# Editing a minibinder against an ArsR family transcriptional regulator

The target is an ArsR family transcriptional regulator from Desulfovibrionales.

Target sequence: MSTFAQLVTEDRRLVILRVLSEDPGYATNTSLLHAALGTLGHNCTRDQVATDANWLQEQALVTVEPSGPVTLVRLTGRGEDVAAGRATVPGVRRPSPR

Starting binder sequence: SRKEAVLAIASEIVRKVAQLVVREFLRSGGAITEAEVARMLEPAFKSARDFLQEDLEALGGPEGDAELIRRFRRTMRREYNSVIDRVRNR

Folding the sequences together gives this model.
Amino acid sequence: MSTFAQLVTEDRRLVILRVLSEDPGYATNTSLLHAALGTLGHNCTRDQVATDANWLQEQALVTVEPSGPVTLVRLTGRGEDVAAGRATVPGVRRPSPR
Amino acid sequence: SRKEAVLAIASEIVRKVAQLVVREFLRSGGAITEAEVARMLEPAFKSARDFLQEDLEALGGPEGDAELIRRFRRTMRREYNSVIDRVRNR
């Protein structure tokens, strides 16, 4: 339970933060996150994306709110620091060198 | 309408994913090939199509859904071709 699956989850969470940090508005919806994760090698379920987004909100790294047919996810200042490797949070992979 | 809004969102997902893939290709400095770009796009475009189909179905009244799906497929095709052209012509 704690090794490979945990590493995959931690990497997926980092990728979510990176996608948000690279968006001009520092926000997107969970459907776009699911699609983006697929391009970046994470074949996960939509439920897993929602679970990760909620977990990241519990760590104050993002905010999550419903908006019509989609769920919006927005990066916080702390989330941006973690995405950039300026801070660390247990449960999110530390960014690899270049 | 609600269904037009769902189509607009699915189309935006396709456009944003296409931009993301081009960005990753360019960052790779040649490490990502055209074949790999195509493989990156496939699961993401499937994800956007699944979002569209599921949300249209949930809104009920399937009349007109086939036309919305055809419009979406044209958007996917256009964005796919644009990405491939940019990869070939960089």

All structures and binding changes described here are computed predictions, not laboratory measurements.

## Trial 1: I9Y+I13N

With I9Y+I13N, predicted binding to the target moves sharply downward. In the starting binder's first helix, Ile9 rests on target Pro69 and Val70, and Ile13 on target Ser31 and Leu32. The variant cannot be placed reliably, so its contacts are unknown. A bulky ring at 9 or a polar amide at 13 could each spoil this packing. The starting sequence remains the working design.

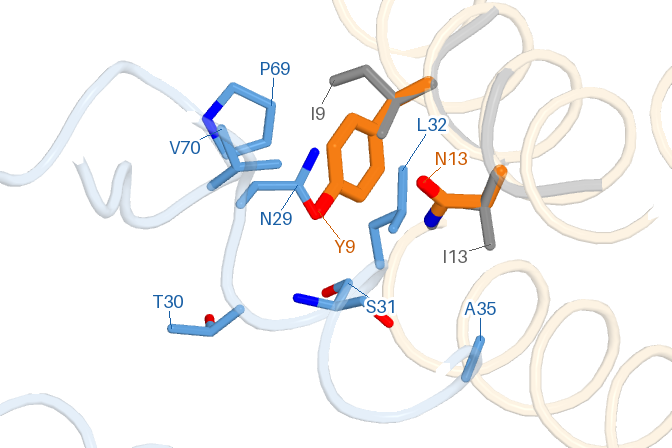
I9Y+I13N is laid onto the earlier design's pose near target Ser31, Leu32, Pro69 and Val70, with old side chains gray, new ones orange and target residues blue. Dashes in these pictures mark polar contacts in a single prediction; some don't hold up in repeat predictions, and the text doesn't count them.

## Trial 2: I13V+R27K+L59A

The predicted outcome of I13V+R27K+L59A for target engagement is an improvement. Val13, one carbon smaller than isoleucine, still meets target Ser31 and Leu32. Lys27 preserves the salt bridge to target Glu22, and position 59 has no lasting target contact before or after. Elsewhere, binder Phe51 gains contact with target Pro69. The binder may settle more snugly, but no single edit can take the credit. All three enter the working design.

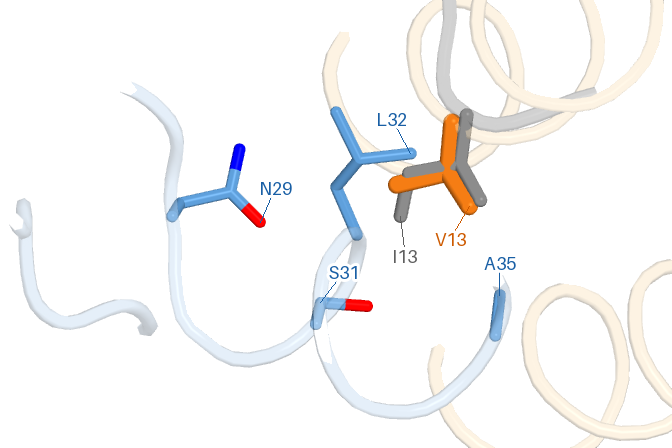
I13V is shown beside target Asn29, Ser31, Leu32 and Ala35.

## Trial 3: A44G

Modelling suggests that A44G enhances recognition of the target. Ala44, in the binder's second helix, sits against target Ala35, whereas glycine only grazes target Ala35 and Thr39. Binder Leu20 also takes over from Val21 in contacting Thr39. Glycine usually costs a helix some stability, but here removing a methyl group plausibly lets the target helix approach more closely. The edit is kept.

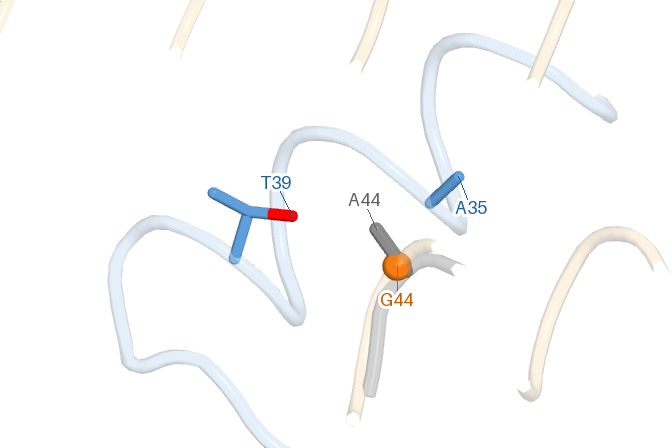
A44G is shown with target Ala35 and Thr39.

## Trial 4: M40N

The M40N variant's affinity is estimated to be lower than that of the working design. Binder Met40 lies against target Thr39, which the shorter, polar asparagine scarcely reaches. A flexible nonpolar chain probably covers the threonine's methyl group better. Met40 stays.

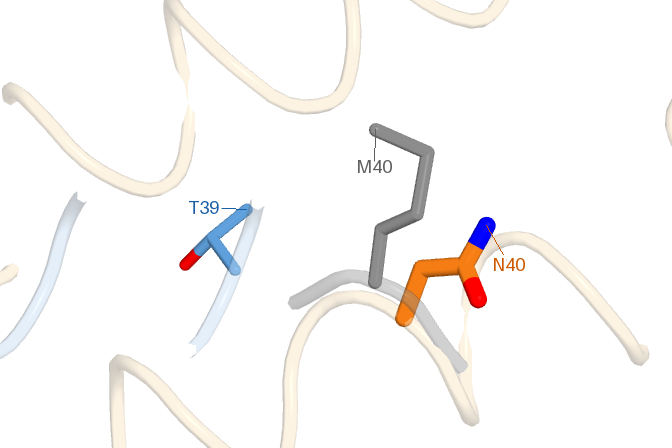
M40N appears next to target Thr39.

## Trial 5: G44T

G44T sends predicted binding steeply downward. Binder Gly44 lies just within reach of target Ala35 and Thr39, and with threonine there, no dependable arrangement of the complex emerges. Since even alanine fares worse than glycine, a branched side chain likely crowds the target helix. The working design keeps Gly44.

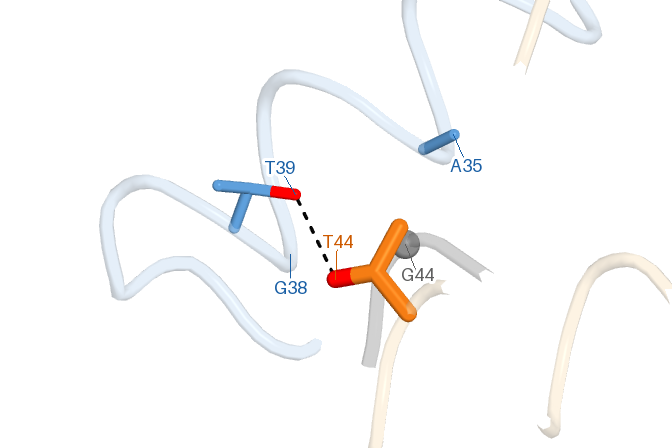
G44T is shown near target Ala35, Gly38 and Thr39.

## Trial 6: F51H

For F51H, the computed outcome is a loss of target engagement. Binder Phe51 covers target Ser31, Pro69 and Val70. Histidine leaves the latter two and instead hydrogen-bonds to target Ser31 and Arg46. That arginine gains a salt bridge with binder Glu54 but loses a hydrogen bond with binder Ser47. The new polar contacts apparently do not repay the lost nonpolar packing, and the edit is dropped.

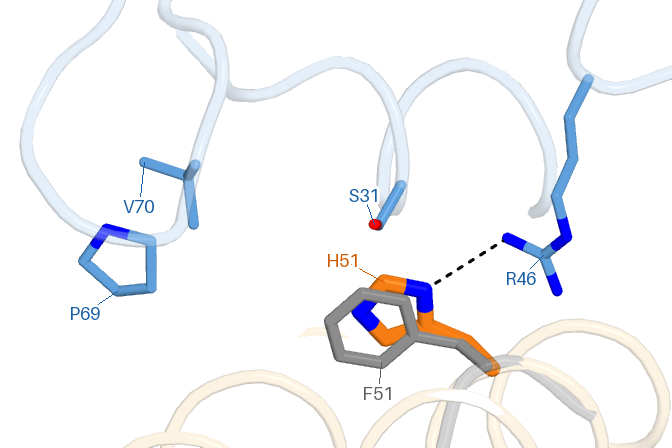
F51H is shown among target Ser31, Arg46, Pro69 and Val70.

## Trial 7: I9V+L20Y+R23K

Modelling suggests that I9V+L20Y+R23K greatly hinders recognition. Val9 keeps target Val70 but loses Pro69. Tyr20 retains leucine's contacts with target Thr39 and Leu40 but not Ala36, and Lys23 gives up arginine's marginal contact with target Glu22.

Target Arg46 also exchanges its hydrogen bonds with binder Ser47 for salt bridges with binder Glu54 and Asp55. The larger ring at 20 may shift the whole binder, although the edits cannot be judged separately. None is kept.

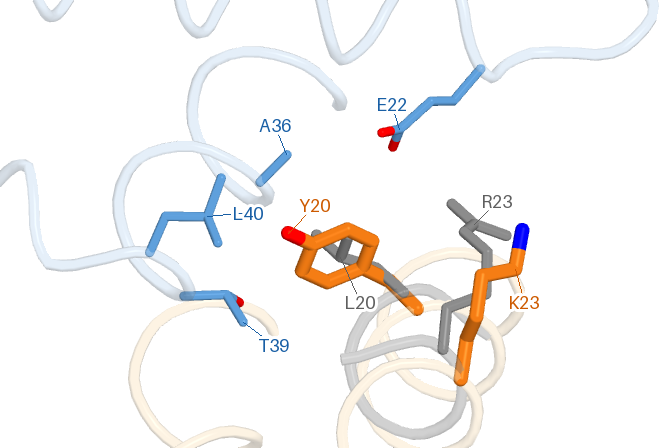
L20Y+R23K is shown with target Glu22, Ala36, Thr39 and Leu40.

## Trial 8: V13E+K16R+V17A

The affinity of V13E+K16R+V17A is estimated to be far below that of the working design. Glu13 adds a hydrogen bond to target Ser31 but brings a charge against nonpolar target Leu32 and Ala35. Arg16 bonds to the backbone of target Val19, abandoning lysine's salt bridge with target Asp23 and its contact with Leu32. Position 17 moves from target Ala35 to Thr39, and binder Met40 loses its hold on that threonine. Partial burial of a charge and the broken salt bridge could both contribute. The working design is unchanged.

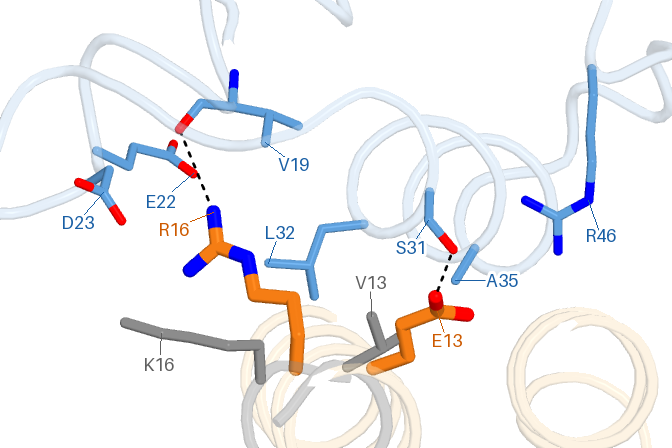
V13E+K16R appears with target Val19, Asp23, Ser31, Leu32 and Ala35.

## Trial 9: P43A+D55E

With P43A+D55E, predicted binding moves upward. Binder Pro43 rests on target Gly38, while alanine only brushes Gly38 and Thr39. The longer Glu55 settles against target Pro69, which aspartate hardly reaches, and the backbone of binder Gly44 gains a hydrogen bond to target Thr39.

Proline interrupts a helix's hydrogen bonding, so its removal may let this stretch present its backbone more favorably. The added reach at 55 could matter as well. Both edits are carried forward.

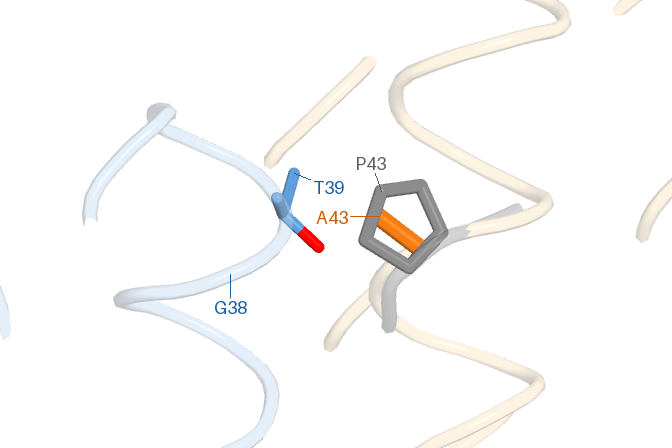
P43A is shown beside target Gly38 and Thr39.

## Trial 10: V17I+L20Q+F51W

The expected result of V17I+L20Q+F51W is a loss of engagement. Ile17 extends beyond target Ala35 to Leu32, Ala36 and Thr39, and Trp51 adds target Arg46 to phenylalanine's partners. Gln20 keeps target Ala36 and hydrogen-bonds to Thr39, but loses Leu40. The bond from binder Gly44 to Thr39 disappears, as does binder Glu55's contact with target Pro69. The larger side chains may prop the helices apart, or glutamine may suit leucine's nonpolar site poorly. The edits are discarded.

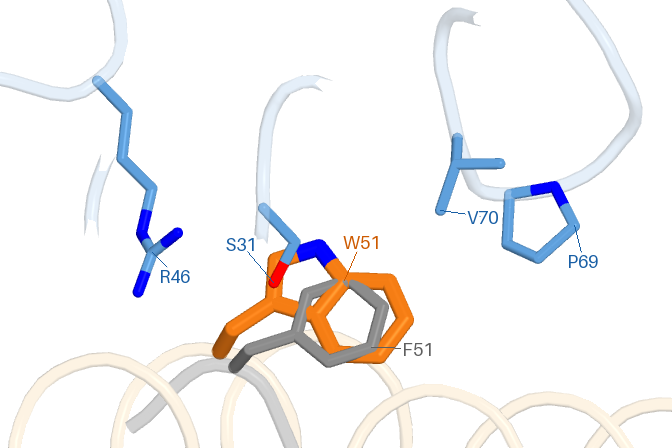
F51W is shown among target Ser31, Arg46, Pro69 and Val70.

## Trial 11: G44Y

Modelling indicates that G44Y severely hinders recognition. In the working design, the backbone of Gly44 is close enough to hydrogen-bond to target Thr39. The tyrosine variant yields no trustworthy complex, which fits the inference from alanine and threonine that this spot has little room for a side chain. Gly44 stays.

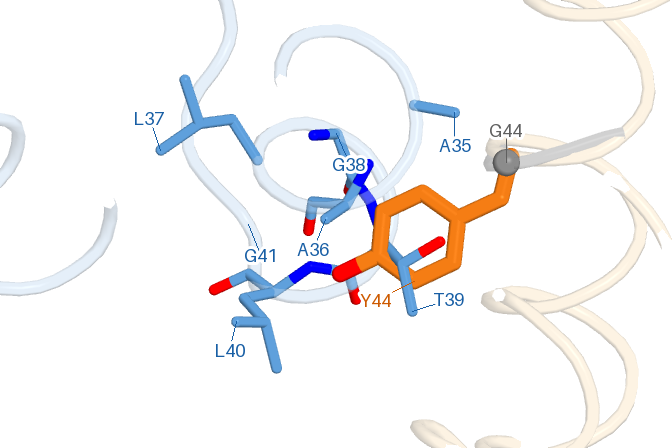
G44Y is laid onto the earlier design's pose beside target residues Ala35 through Gly41.

## Trial 12: V13I+G44A

The V13I+G44A variant's estimated affinity is much lower than the working design's. Both edits restore starting residues. Ile13 meets target Ser31 and Leu32 just as valine does, while Ala44 trades glycine's backbone bond to target Thr39 for contact with Ala35. Binder Met40 also loses its backbone bond to Thr39, and binder Leu20 comes away from target Ala36 and Thr39. Given trial 3, the alanine methyl acting as a spacer is the likelier cause, though it is not isolated here. Neither edit is retained.

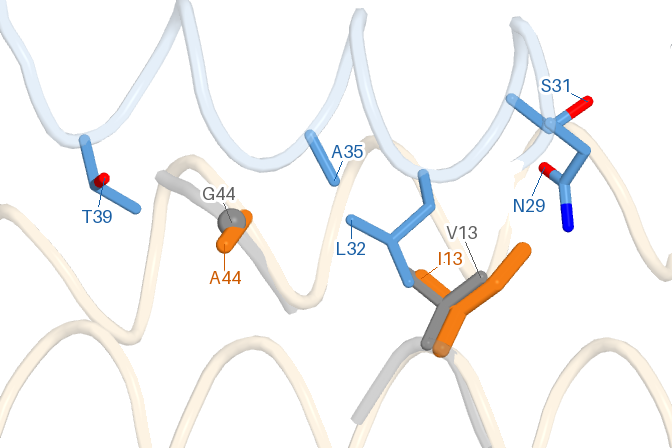
V13I+G44A is shown with target Ser31, Leu32, Ala35 and Thr39.

## Trial 13: M40N+F51S

Under M40N+F51S, predicted binding falls steeply. Asn40 loses methionine's packing and backbone bond at target Thr39. Ser51 merely skims target Ser31 and Arg46, giving up phenylalanine's contacts with Pro69 and Val70. The damage spreads: binder Lys16, Gly44 and Ser47 lose polar links to target Asp23, Thr39 and Arg46, respectively. Removing both nonpolar side chains seems to loosen the whole interface, and the working design stands.

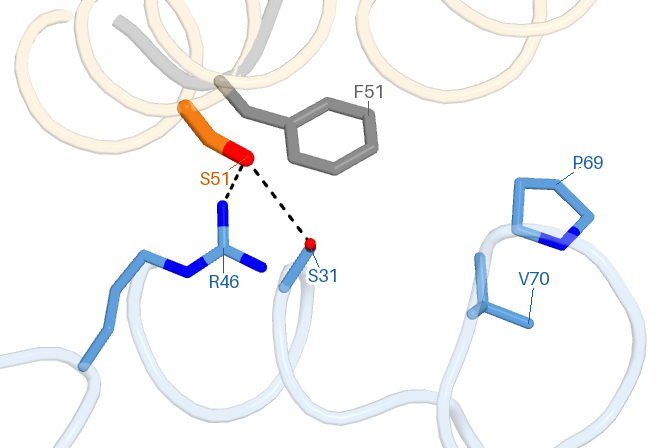
F51S appears near target Ser31, Arg46, Pro69 and Val70.

## Trial 14: V13I+V17I+E24K

The computed outcome of V13I+V17I+E24K is essentially no change in engagement. Ile13 keeps valine's partners, and Ile17 adds target Leu32 and Ala36. Lys24 still lies against target Leu40 and removes a negative charge near target Glu22. However, binder Lys27 loses its salt bridge to Glu22, while binder Leu20 and Phe51 lose target Thr39 and Pro69, respectively. Gains and losses may cancel. The edits are not adopted.

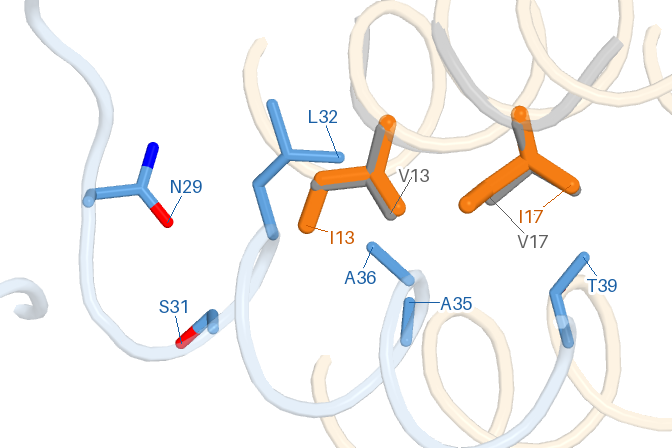
V13I+V17I is shown with target Ser31, Leu32, Ala35 and Ala36.

## Trial 15: S47Q

Modelling suggests that S47Q hinders recognition. Binder Ser47 hydrogen-bonds to target His34, Arg46 and the backbone of Ala35. Of these bonds, glutamine keeps only the one to His34. Arg46 pairs instead with binder Glu54 and Glu55, and the backbone bonds from binder Met40 and Gly44 to target Thr39 vanish. The longer side chain probably holds the second helix away from the target. Ser47 stays.

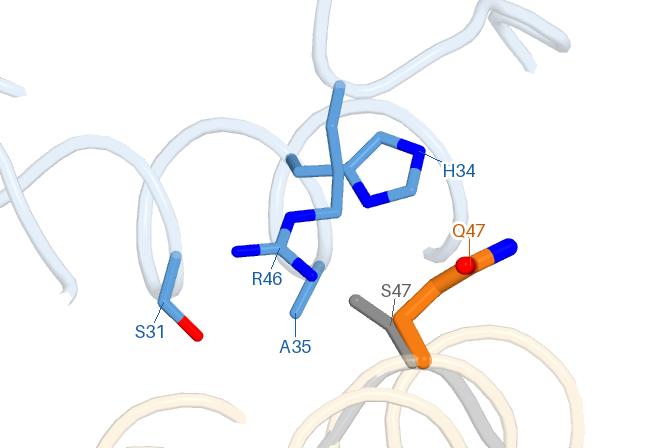
S47Q is shown beside target Ser31, His34, Ala35 and Arg46.

## Trial 16: S47D+F51M+E54T

The affinity of S47D+F51M+E54T is estimated to be far lower than that of the working design. Asp47 still bonds to target His34 and forms a salt bridge with Arg46, but lacks serine's bond to the Ala35 backbone. Met51 leaves target Ser31, Pro69 and Val70, and Thr54 loses glutamate's faint contact with Arg46. Binder Met40 and Gly44 again lose their backbone bonds to target Thr39. The new salt bridge appears insufficient to offset these losses, and the edits are set aside.

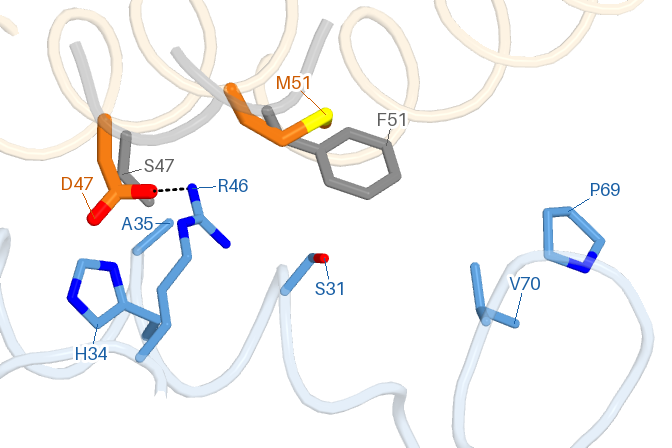
S47D+F51M appears with target Ser31, His34, Ala35, Arg46, Pro69 and Val70.

## The final design: I13V+R27K+P43A+A44G+D55E+L59A

The best design combines the edits of trials 2, 3 and 9. It is predicted to bind far better than the starting design, and its interface is modelled with confidence.

Final binder sequence: SRKEAVLAIASEVVRKVAQLVVREFLKSGGAITEAEVARMLEAGFKSARDFLQEELEAAGGPEGDAELIRRFRRTMRREYNSVIDRVRNR

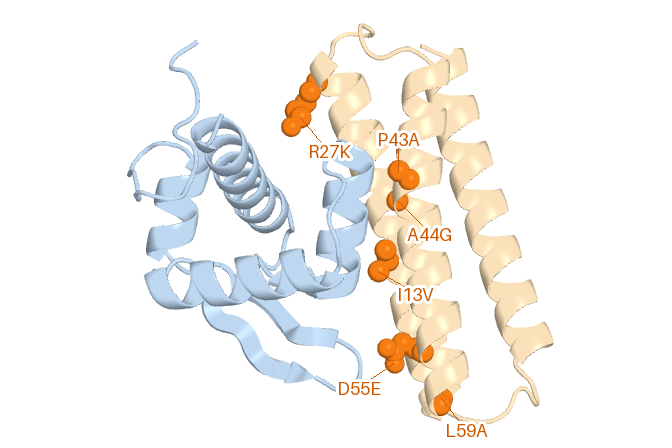
The whole final complex is shown with the target pale blue, the binder pale orange and the side chains that differ from the start as orange spheres.

## What this target wants from a binder

The predictions favor a close fit against the target helix running from Ser31 to Leu40. On the binder's second helix, this means glycine at 44, whose backbone bonds to target Thr39, and a small hydrogen-bonding serine at 47, facing target His34, Ala35 and Arg46. Larger nonpolar residues flank them: Met40 on target Thr39, and Phe51 on target Ser31, Pro69 and Val70. Ala43 and Glu55 are favored as a pair.

On the first helix, the evidence comes from combined edits and is less specific. It favors aliphatic side chains at 9, 13, 17 and 20, with positive charges at 16, 23 and 27 facing target Asp23 and Glu22.

The predictions disfavor added bulk at 44, a longer side chain at 47, and polar replacements at the nonpolar positions. In these models, a new hydrogen bond or salt bridge does not make up for disturbing the close fit.